Mutating a nanobody against a DUF5348 protein

The target is a DUF5348 domain-containing protein from Ktedonobacterales, and the sequence used here may be just one domain of it.

Target sequence: MRKRVREGILIRDENKRYCLHELGVPLERALTFTSGYSAEIWLNREWIAGCIEGDGQDYWFFVEGGRRFLLPEHMKARYTELH

Starting nanobody, numbered straight along the chain rather than by an antibody scheme: QVQLQESGGGLVQAGGSLRLSCAASGSTSGINRQGWYRQAPGKLRELVAAIFSNGGIFYADSVKGRFTISRDNAKNTVYLQMNSLKAEDTAVYYCNAQFRAGRFFEHYWGQGTQVTVSS

Modelled complex:
Amino acid sequence: MRKRVREGILIRDENKRYCLHELGVPLERALTFTSGYSAEIWLNREWIAGCIEGDGQDYWFFVEGGRRFLLPEHMKARYTELH
Amino acid sequence: QVQLQESGGGLVQAGGSLRLSCAASGSTSGINRQGWYRQAPGKLRELVAAIFSNGGIFYADSVKGRFTISRDNAKNTVYLQMNSLKAEDTAVYYCNAQFRAGRFFEHYWGQGTQVTVSS
């Protein structure tokens, strides 16, 4: 099983959805997050694991145990793909 | 490994009520969260409500005050009580169970149950 880690900056597209803007990747190929995606964001000098969830109005980042906050813009994020 | 079976969907008039059920079988230890998502045609799947193993509850703003999530531990069943239904609640509703897997979350999904709200 091979892992691929994709790292970039969280940005919102024209439809207010969050995308991962990776260095050297054209925006039209940026990963768009949908509800249920597992991801990590860089916060306070540490990678925080969580799940991205859209509720029809806002996007949230849920950590274990039900703590959650609105998904921030312009933060470093990474997504691990399994092959 | 967990299997999820939804029931309770159907056709209902606006203002009516439905109760969805999600029975879990198999390996249920280690569940972090169970919940309901929905997906309407042409729209993205969205989280509707979730109940966490520690008792925490989340509702989407669009359903607060109308929907109630609950869990019966003896039956390994999660319920979604849907009151004051509106046309915009029409969607396929999916039961979900989430497990922590290291630094990732793994999801298990039911097959979905159709809820149709007529005006």
């Amino acid at each position: 099983m091979r892992k691929r880690v994709r790292e970039g900056i969280l940005i919102r597209d024209e439809n207010k959805r969050y995308c991962l803007h990776e260095l050297g990747v054209p925006l039209e190929r940026a990963l768009t997050f949908t509800s249920g995606y597992s991801a990590e964001i860089w916060l306070n000098r540490e990678w925080i694991a969580g799940c991205i969830e859209g509720d029809g109005q806002d996007y949230w980042f849920f950590v274990e145990g039900g703590r959650r906050f609105l998904l921030p813009e312009h933060m470093k994020a990474r997504y691990t793909e399994l092959h | 490994q967990v299997q999820l079976q939804e029931s309770g969907g159907g056709l209902v008039q606006a203002g009516g009520s439905l109760r969805l059920s999600c029975a879990a079988s198999g390996s249920t230890s280690g569940i972090n969260r169970q919940g309901w998502y929905r997906q309407a045609p042409g729209k993205l799947r969205e989280l509707v409500a979730a109940i966490f193993s520690n008792g925490g509850i989340f509702y989407a703003d669009s359903v607060k005050g109308r929907f109630t999530i609950s869990r019966d531990n003896a039956k390994n069943t999660v319920y979604l009580q849907m009151n004051s239904l509106k046309a915009e609640d029409t969607a396929v509703y999916y039961c979900n169970a989430q497990f922590r897997a290291g630094r990732f979350f793994e999801h298990y999904w039911g097959q979905g149950t159709q809820v149709t709200v007529s005006s």

Nothing here is measured at the bench: every structure and every outcome is a computed prediction.

The first mutant carries N54K in the nanobody's CDR2, and predicted affinity stays about level with the starting design. N54 makes a hydrogen bond to the backbone of the target's G65, whereas the longer, flexible lysine finds no lasting partner. Giving up that bond seems to cost little, perhaps because a bond near solvent competes with water. The starting design remains the current lead.

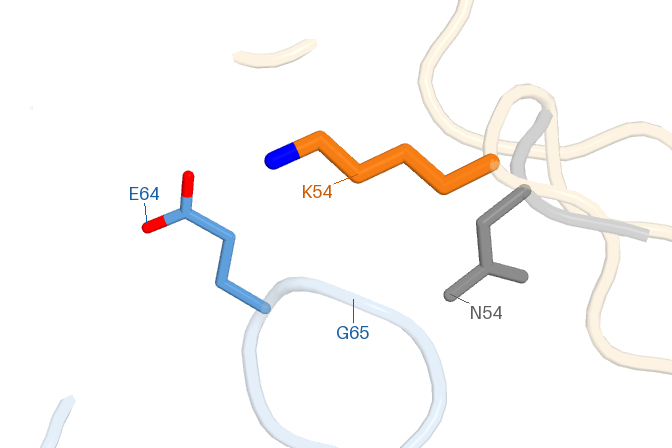
N54K near the target's E64 and G65, with the old side chain in gray, the new one in orange and target residues in blue. Throughout, dashed lines are the polar contacts of just the one model drawn; the description keeps to bonds found in a majority of the models.

G56T, also in CDR2, brings a predicted gain. The glycine has no stable contact with the target, and the threonine only grazes the target's G65 and G66. Elsewhere, the nanobody's F105 picks up the target's A49, while its F58 and A60 leave the target's D55 and its D61 moves away from the like-charged D58. The new contact seems too light to explain the result. One possibility is that replacing a very flexible glycine steadies the loop. G56T is carried forward into the current lead.

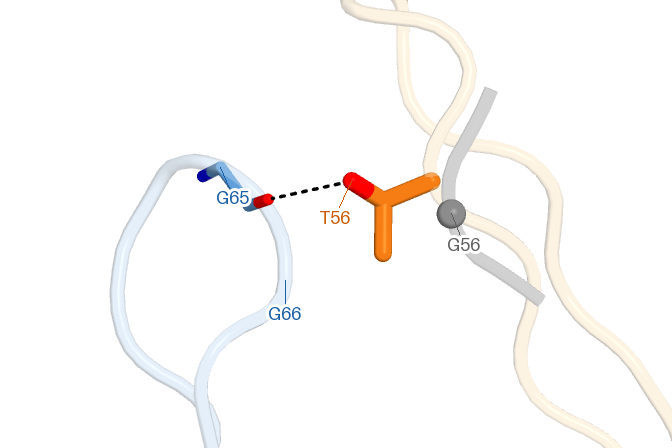
G56T beside the target's G65 and G66.

Pairing F52N in CDR2 with F104H in CDR3 makes no real difference in silico. F52 lies against the target's F62, G65 and G66, and the small, polar asparagine keeps only G65. F104 reaches the target's K3, T80 and L82, and histidine keeps only T80. The nanobody's F105 adds a contact with the target's C51, but the contacts don't make clear why so much packing can go without a penalty. Neither mutation is kept.

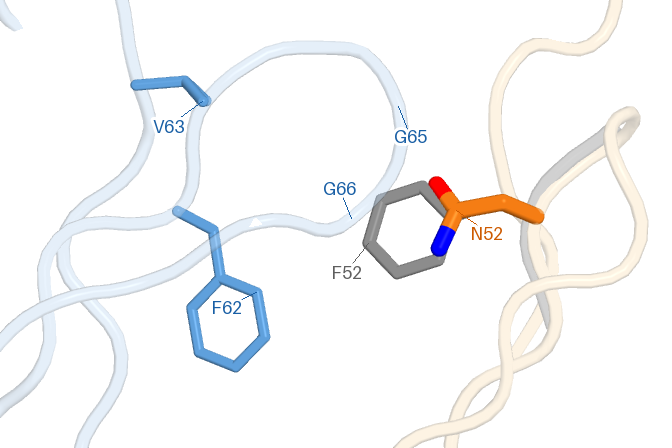
F52N with the target's F62, V63, G65 and G66.

With F58Y in CDR2, predicted affinity holds steady. Tyrosine sits against the target's F62 and R68 just as phenylalanine does, although the nanobody's E46 slips off the target's G56. The shared ring presumably does the work, since it can pack against another aromatic and against the flat end of an arginine, and the added hydroxyl brings no evident benefit. The current lead keeps F58.

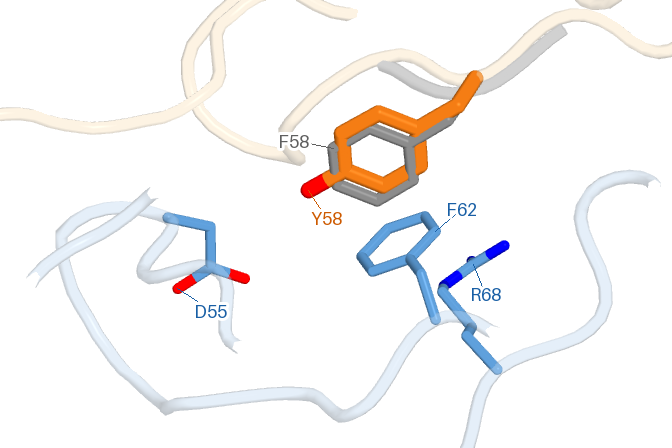
F58Y among the target's D55, F62 and R68.

A mutant combining F52W in CDR2 and E106I in CDR3 outperforms the current lead in silico. Tryptophan covers the same target residues as phenylalanine, F62, G65 and G66, with a broader ring. Glycines leave the backbone exposed, so a large flat side chain may settle well there. Position 106 has no persistent target contact as either glutamate or isoleucine, but the swap removes a negative charge and could favor an extended loop.

The surroundings shift too. The nanobody's A60 returns to the target's D55, its D61 comes near the target's D58 again, and its R103 packs against the target's A49, while its F105 leaves the target's E64. Because the mutations arrive together, neither can claim the gain alone. Both join G56T in the current lead.

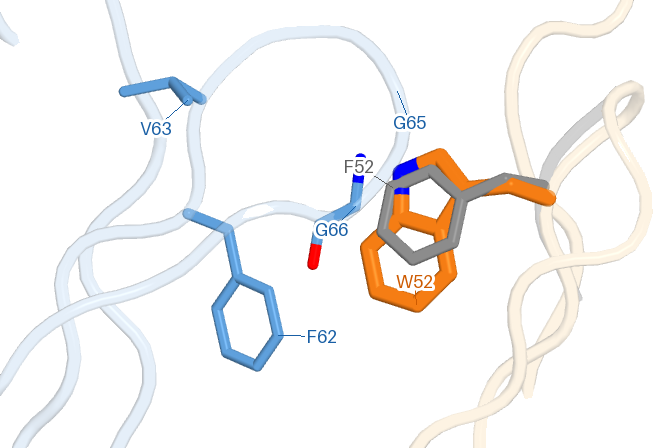
F52W with the target's F62, V63, G65 and G66.

F58A produces a large predicted loss. In the current lead, the phenylalanine spans the target's D55, F62 and R68, and alanine's methyl group reaches only F62. The nanobody's R103 also loses its hold on the target's W47 and A49, and its D61 ends up near another negative charge, the target's D55. Since tyrosine is tolerated here, the likely cause is the missing ring, which leaves a gap in the packing. The mutation is dropped.

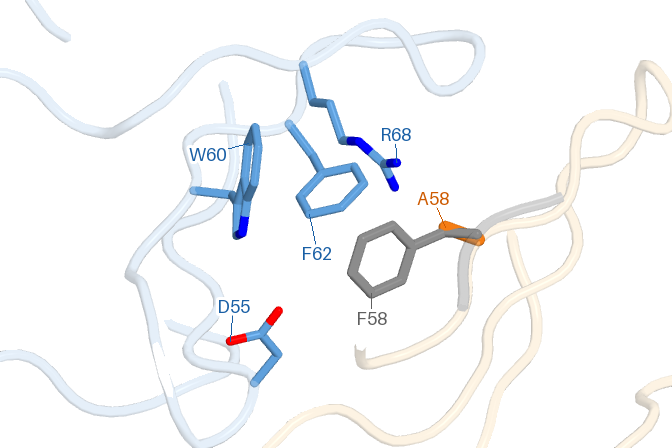
F58A with the target's D55, W60, F62 and R68.

Predicted affinity rises with R103K in CDR3. The arginine forms a salt bridge with the target's E40, packs against E40 and A49, and donates a hydrogen bond to the backbone of W47. Lysine keeps the salt bridge and the packing on E40, but trades the other contacts for packing and a hydrogen bond with the target's T80. Both side chains lie near the target's positively charged R78, so that repulsion remains.

Farther away, the nanobody's I57 gains a backbone hydrogen bond to the target's R68, F58 reaches the target's W60, and F105 packs against the target's S38. The salt bridge from the nanobody's R100 to the target's E64 disappears. Lysine's compact charged tip may fit better between E40 and T80, letting the rest of the nanobody seat more closely. The current lead now carries F52W, G56T, R103K and E106I.

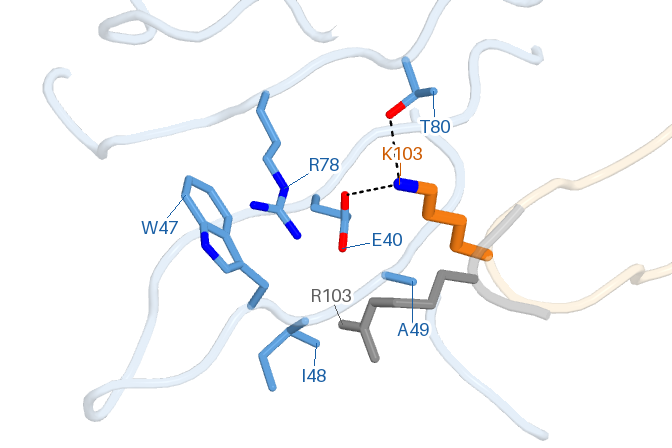
R103K among the target's E40, W47, A49, R78 and T80.

The W52Y mutant underperforms the current lead in silico by a wide margin. Tyrosine still lies over the target's G65 and G66 but loses the contact tryptophan makes with F62. Nearby, the nanobody's I57 loses its bond to the target's R68, and F58 comes off the target's D55 and W60. New backbone hydrogen bonds from the framework and a restored salt bridge between the nanobody's R100 and the target's E64 do not compensate.

Losing F62 is unlikely to be the whole explanation, because asparagine at 52 also loses it in an earlier mutant with no net penalty. More plausibly, the CDR2 arrangement in the current lead depends on tryptophan's shape. W52 stays.

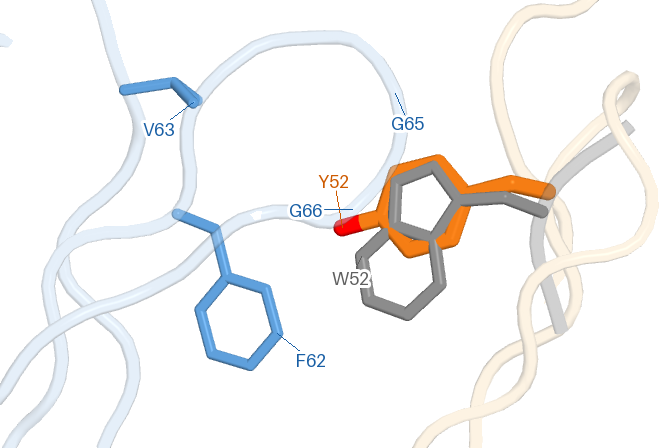
W52Y with the target's F62, V63, G65 and G66.

T56N and I57P, neighbors in CDR2, together leave the prediction essentially unchanged. In the current lead, T56 hydrogen-bonds to the backbone of the target's G65 and rests against G66. Asparagine keeps the bond and gives up the packing. Proline preserves the backbone hydrogen bond from position 57 to the target's R68, which makes sense if the bond uses the carbonyl oxygen, as proline has no amide hydrogen to offer. The pair is not adopted.

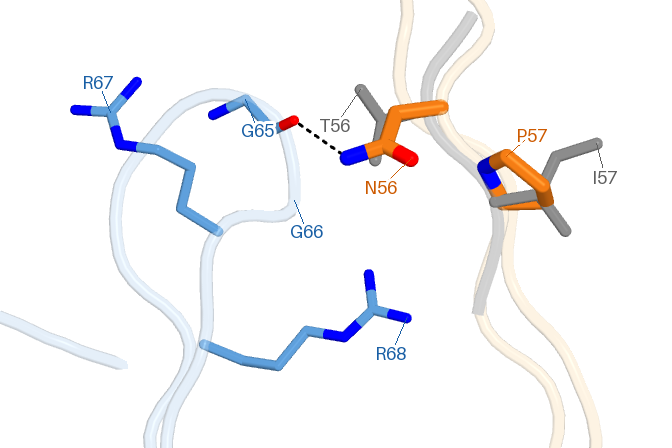
T56N and I57P alongside the target's G65, G66, R67 and R68.

Predicted affinity falls sharply with F58M. Methionine still meets the target's F62 and R68 but misses D55 and W60, both of which phenylalanine touches. The bond from the nanobody's I57 to the target's R68 goes as well, and the return of the R100 salt bridge to the target's E64 is no rescue. Taken with the tyrosine and alanine results, this suggests that a hydrophobic side chain is not enough and that the site favors a flat, rigid ring. The current lead is unchanged.

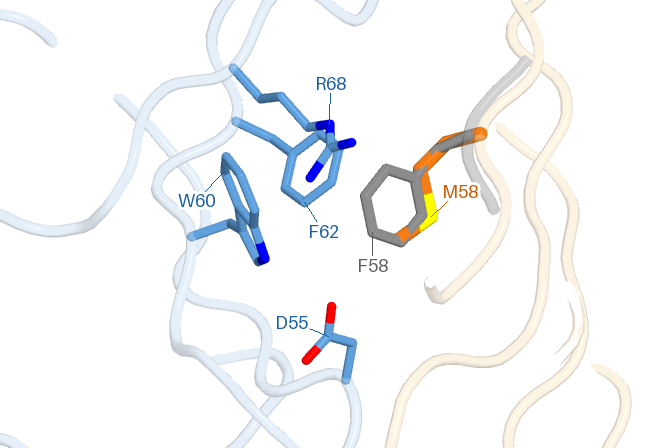
F58M with the target's D55, W60, F62 and R68.

F105W in CDR3 performs on a par with the current lead in silico. Phenylalanine packs against the target's S38, G50 and C51, and its backbone hydrogen-bonds to S38. Tryptophan retains all of this, extends to the target's V63 and adds a hydrogen bond to the backbone of G50. The nanobody's R100 also pairs with the target's E64 again. The site evidently has room for a larger ring, but the extra contacts bring no predicted benefit, so F105 is retained.

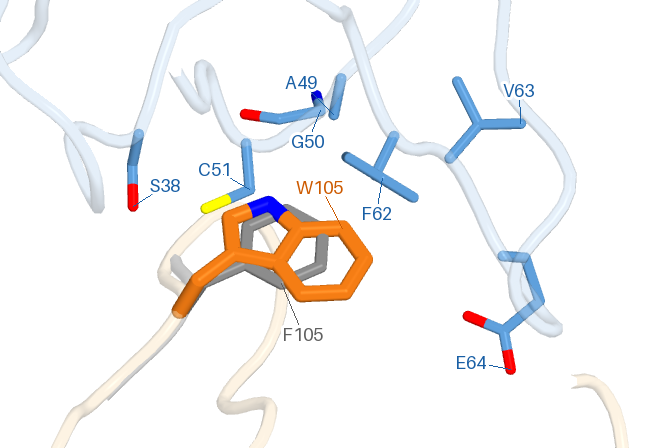
F105W with the target's S38, G50, C51 and V63.

F58A, this time made in the lead that carries K103, again gives a large predicted loss. Of the target's D55, W60, F62 and R68, alanine touches only F62. The hydrogen bonds from the nanobody's I57 to the target's R68 and from K103 to the target's T80 both vanish, while framework residues 44 to 46 rearrange their contacts. That spread of changes suggests the ring at 58 helps position the whole nanobody. The phenylalanine stays in place.

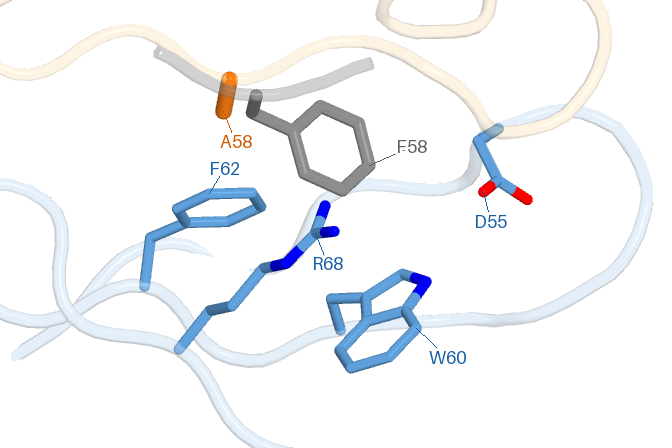
F58A in the K103 background, with the target's D55, W60, F62 and R68.

The double mutant of T56Q and F105M underperforms in silico. Glutamine touches the target's G65 but lacks threonine's hydrogen bond to it and its packing against G66. Methionine at 105 keeps the backbone bond to the target's S38 and the contacts with G50 and C51, but no longer packs against S38. Both sites lose a little, and the cost cannot be assigned to either one. Both mutations are set aside.

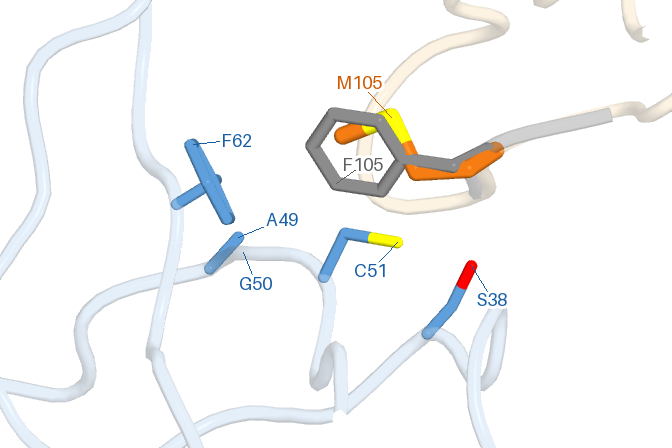
F105M with the target's S38, A49, G50 and C51.

Combining R33G in CDR1 with F105Y leads to a predicted loss. R33 forms a salt bridge with the target's E53, and glycine has no side chain to replace it. Tyrosine at 105 keeps the backbone bond to the target's S38 and the packing on G50 and C51, while its side-chain contact shifts from S38 to A49. The nanobody's I57 and K103 also lose their bonds to the target's R68 and T80, respectively. The missing salt bridge is a natural suspect, though the tyrosine may contribute. The current lead stands.

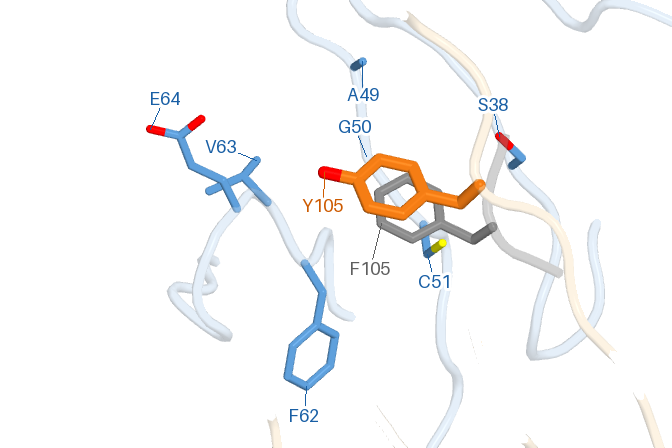
F105Y with the target's S38, A49, G50 and C51.

When R33G is paired with T56S, predicted affinity also falls. The salt bridge to the target's E53 is gone again, and serine merely brushes the target's G65, G66 and R68, without threonine's hydrogen bond. The nanobody's K103 leaves the target's T80, while R100 regains the target's E64. Losses with different partner mutations strengthen the case for R33, although R33G is never tested alone. Neither mutation is carried forward.

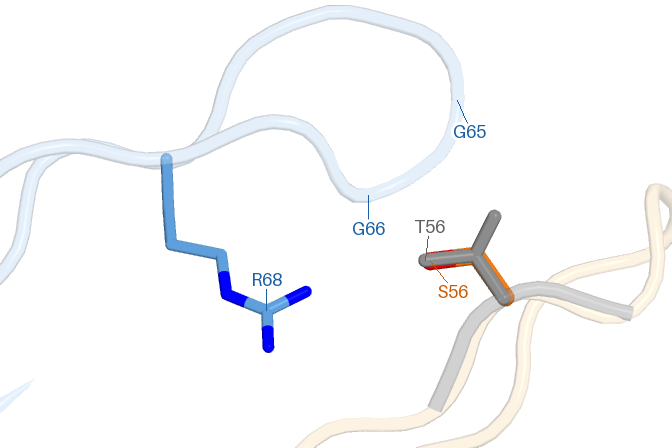
T56S near the target's G65, G66 and R68.

I57Y has no appreciable predicted effect. Isoleucine and tyrosine both make the backbone hydrogen bond to the target's R68, and neither side chain packs against the target. As with proline earlier, this position appears to contribute through its main chain, leaving the side chain fairly free. The current lead keeps I57.

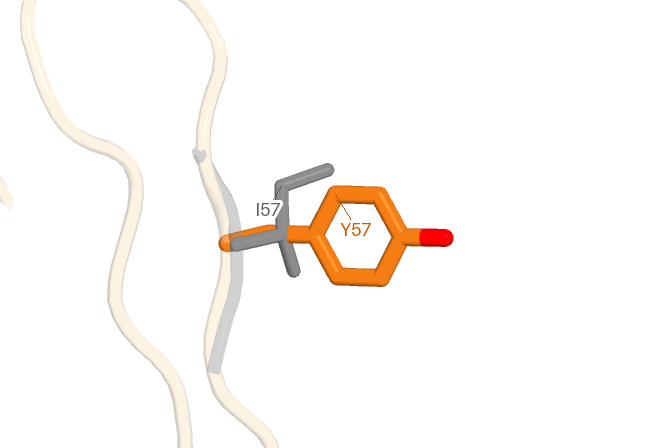
I57Y, with no target residue close enough to be drawn.

For T56P, the computed result is a draw. Proline makes only glancing contact with the target's G65 and G66 and loses threonine's hydrogen bond to G65. The nanobody's N54 and I57 also lose their bonds to the target's G65 and R68, while its L44 gains contact with the target's T34. Either these bonds are worth little, or proline's rigidity makes up for them. T56 is retained.

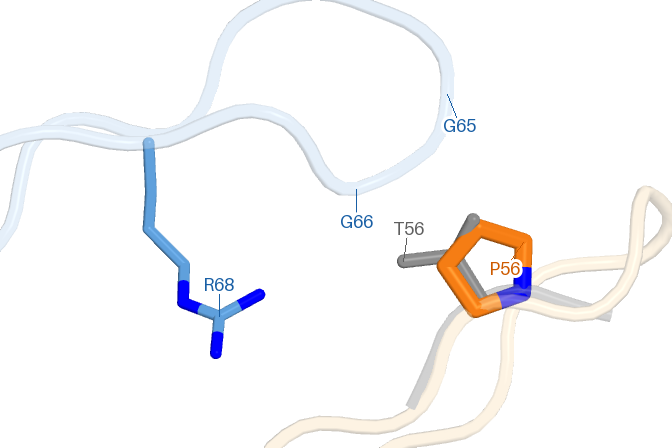
T56P beside the target's G65, G66 and R68.

T56I neither raises nor lowers predicted affinity to any real degree. Isoleucine branches close to the backbone, like threonine, and keeps the packing against the target's G66, but it has no hydroxyl to bond with G65. This suggests that threonine's advantage over glycine has more to do with shape or loop stiffness than with that hydrogen bond. The current lead stays as it is.

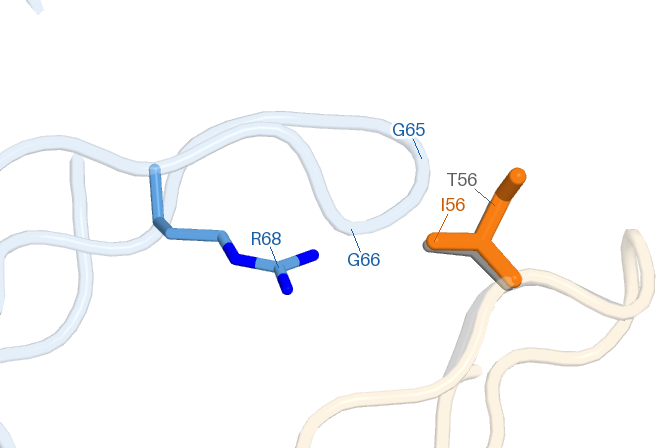
T56I beside the target's G65, G66 and R68.

The best design overall is the one reached with R103K, carrying F52W, G56T, R103K and E106I. It shows a large predicted gain over the starting nanobody, and its interface is modelled with confidence.

Final sequence: QVQLQESGGGLVQAGGSLRLSCAASGSTSGINRQGWYRQAPGKLRELVAAIWSNGTIFYADSVKGRFTISRDNAKNTVYLQMNSLKAEDTAVYYCNAQFRAGKFFIHYWGQGTQVTVSS

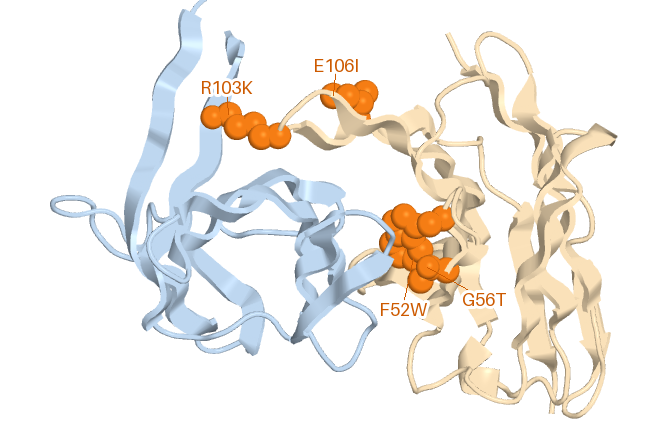
The final complex, with the target in pale blue, the nanobody in pale orange and the side chains that differ from the start as orange spheres.

Against this target, the predictions most clearly favor aromatic packing around the target's F62. Nanobody position 58 needs a ring to cover F62 and R68: phenylalanine works, tyrosine matches it in an earlier lead, and alanine or methionine brings a large predicted loss. Position 52 favors tryptophan across the target's F62, G65 and G66, and tyrosine is a substitute to avoid. Position 56 does better with threonine than glycine, though isoleucine and proline serve about as well, and position 57 accepts varied side chains.

The predictions also favor positive charges facing the target's E40 and E53. Lysine is preferred to arginine at nanobody position 103, where it reaches both E40 and T80, and R33 is best kept opposite E53. A salt bridge to the target's E64 appears dispensable. At position 105, phenylalanine or tryptophan suits the target's S38, G50 and C51, while methionine and tyrosine appear only in double mutants that underperform. The framework's Y37, E46 and L47 lie along the target's E53 to G56, and H107 meets the target's G36, but none of these is mutated, so their preferences remain unknown.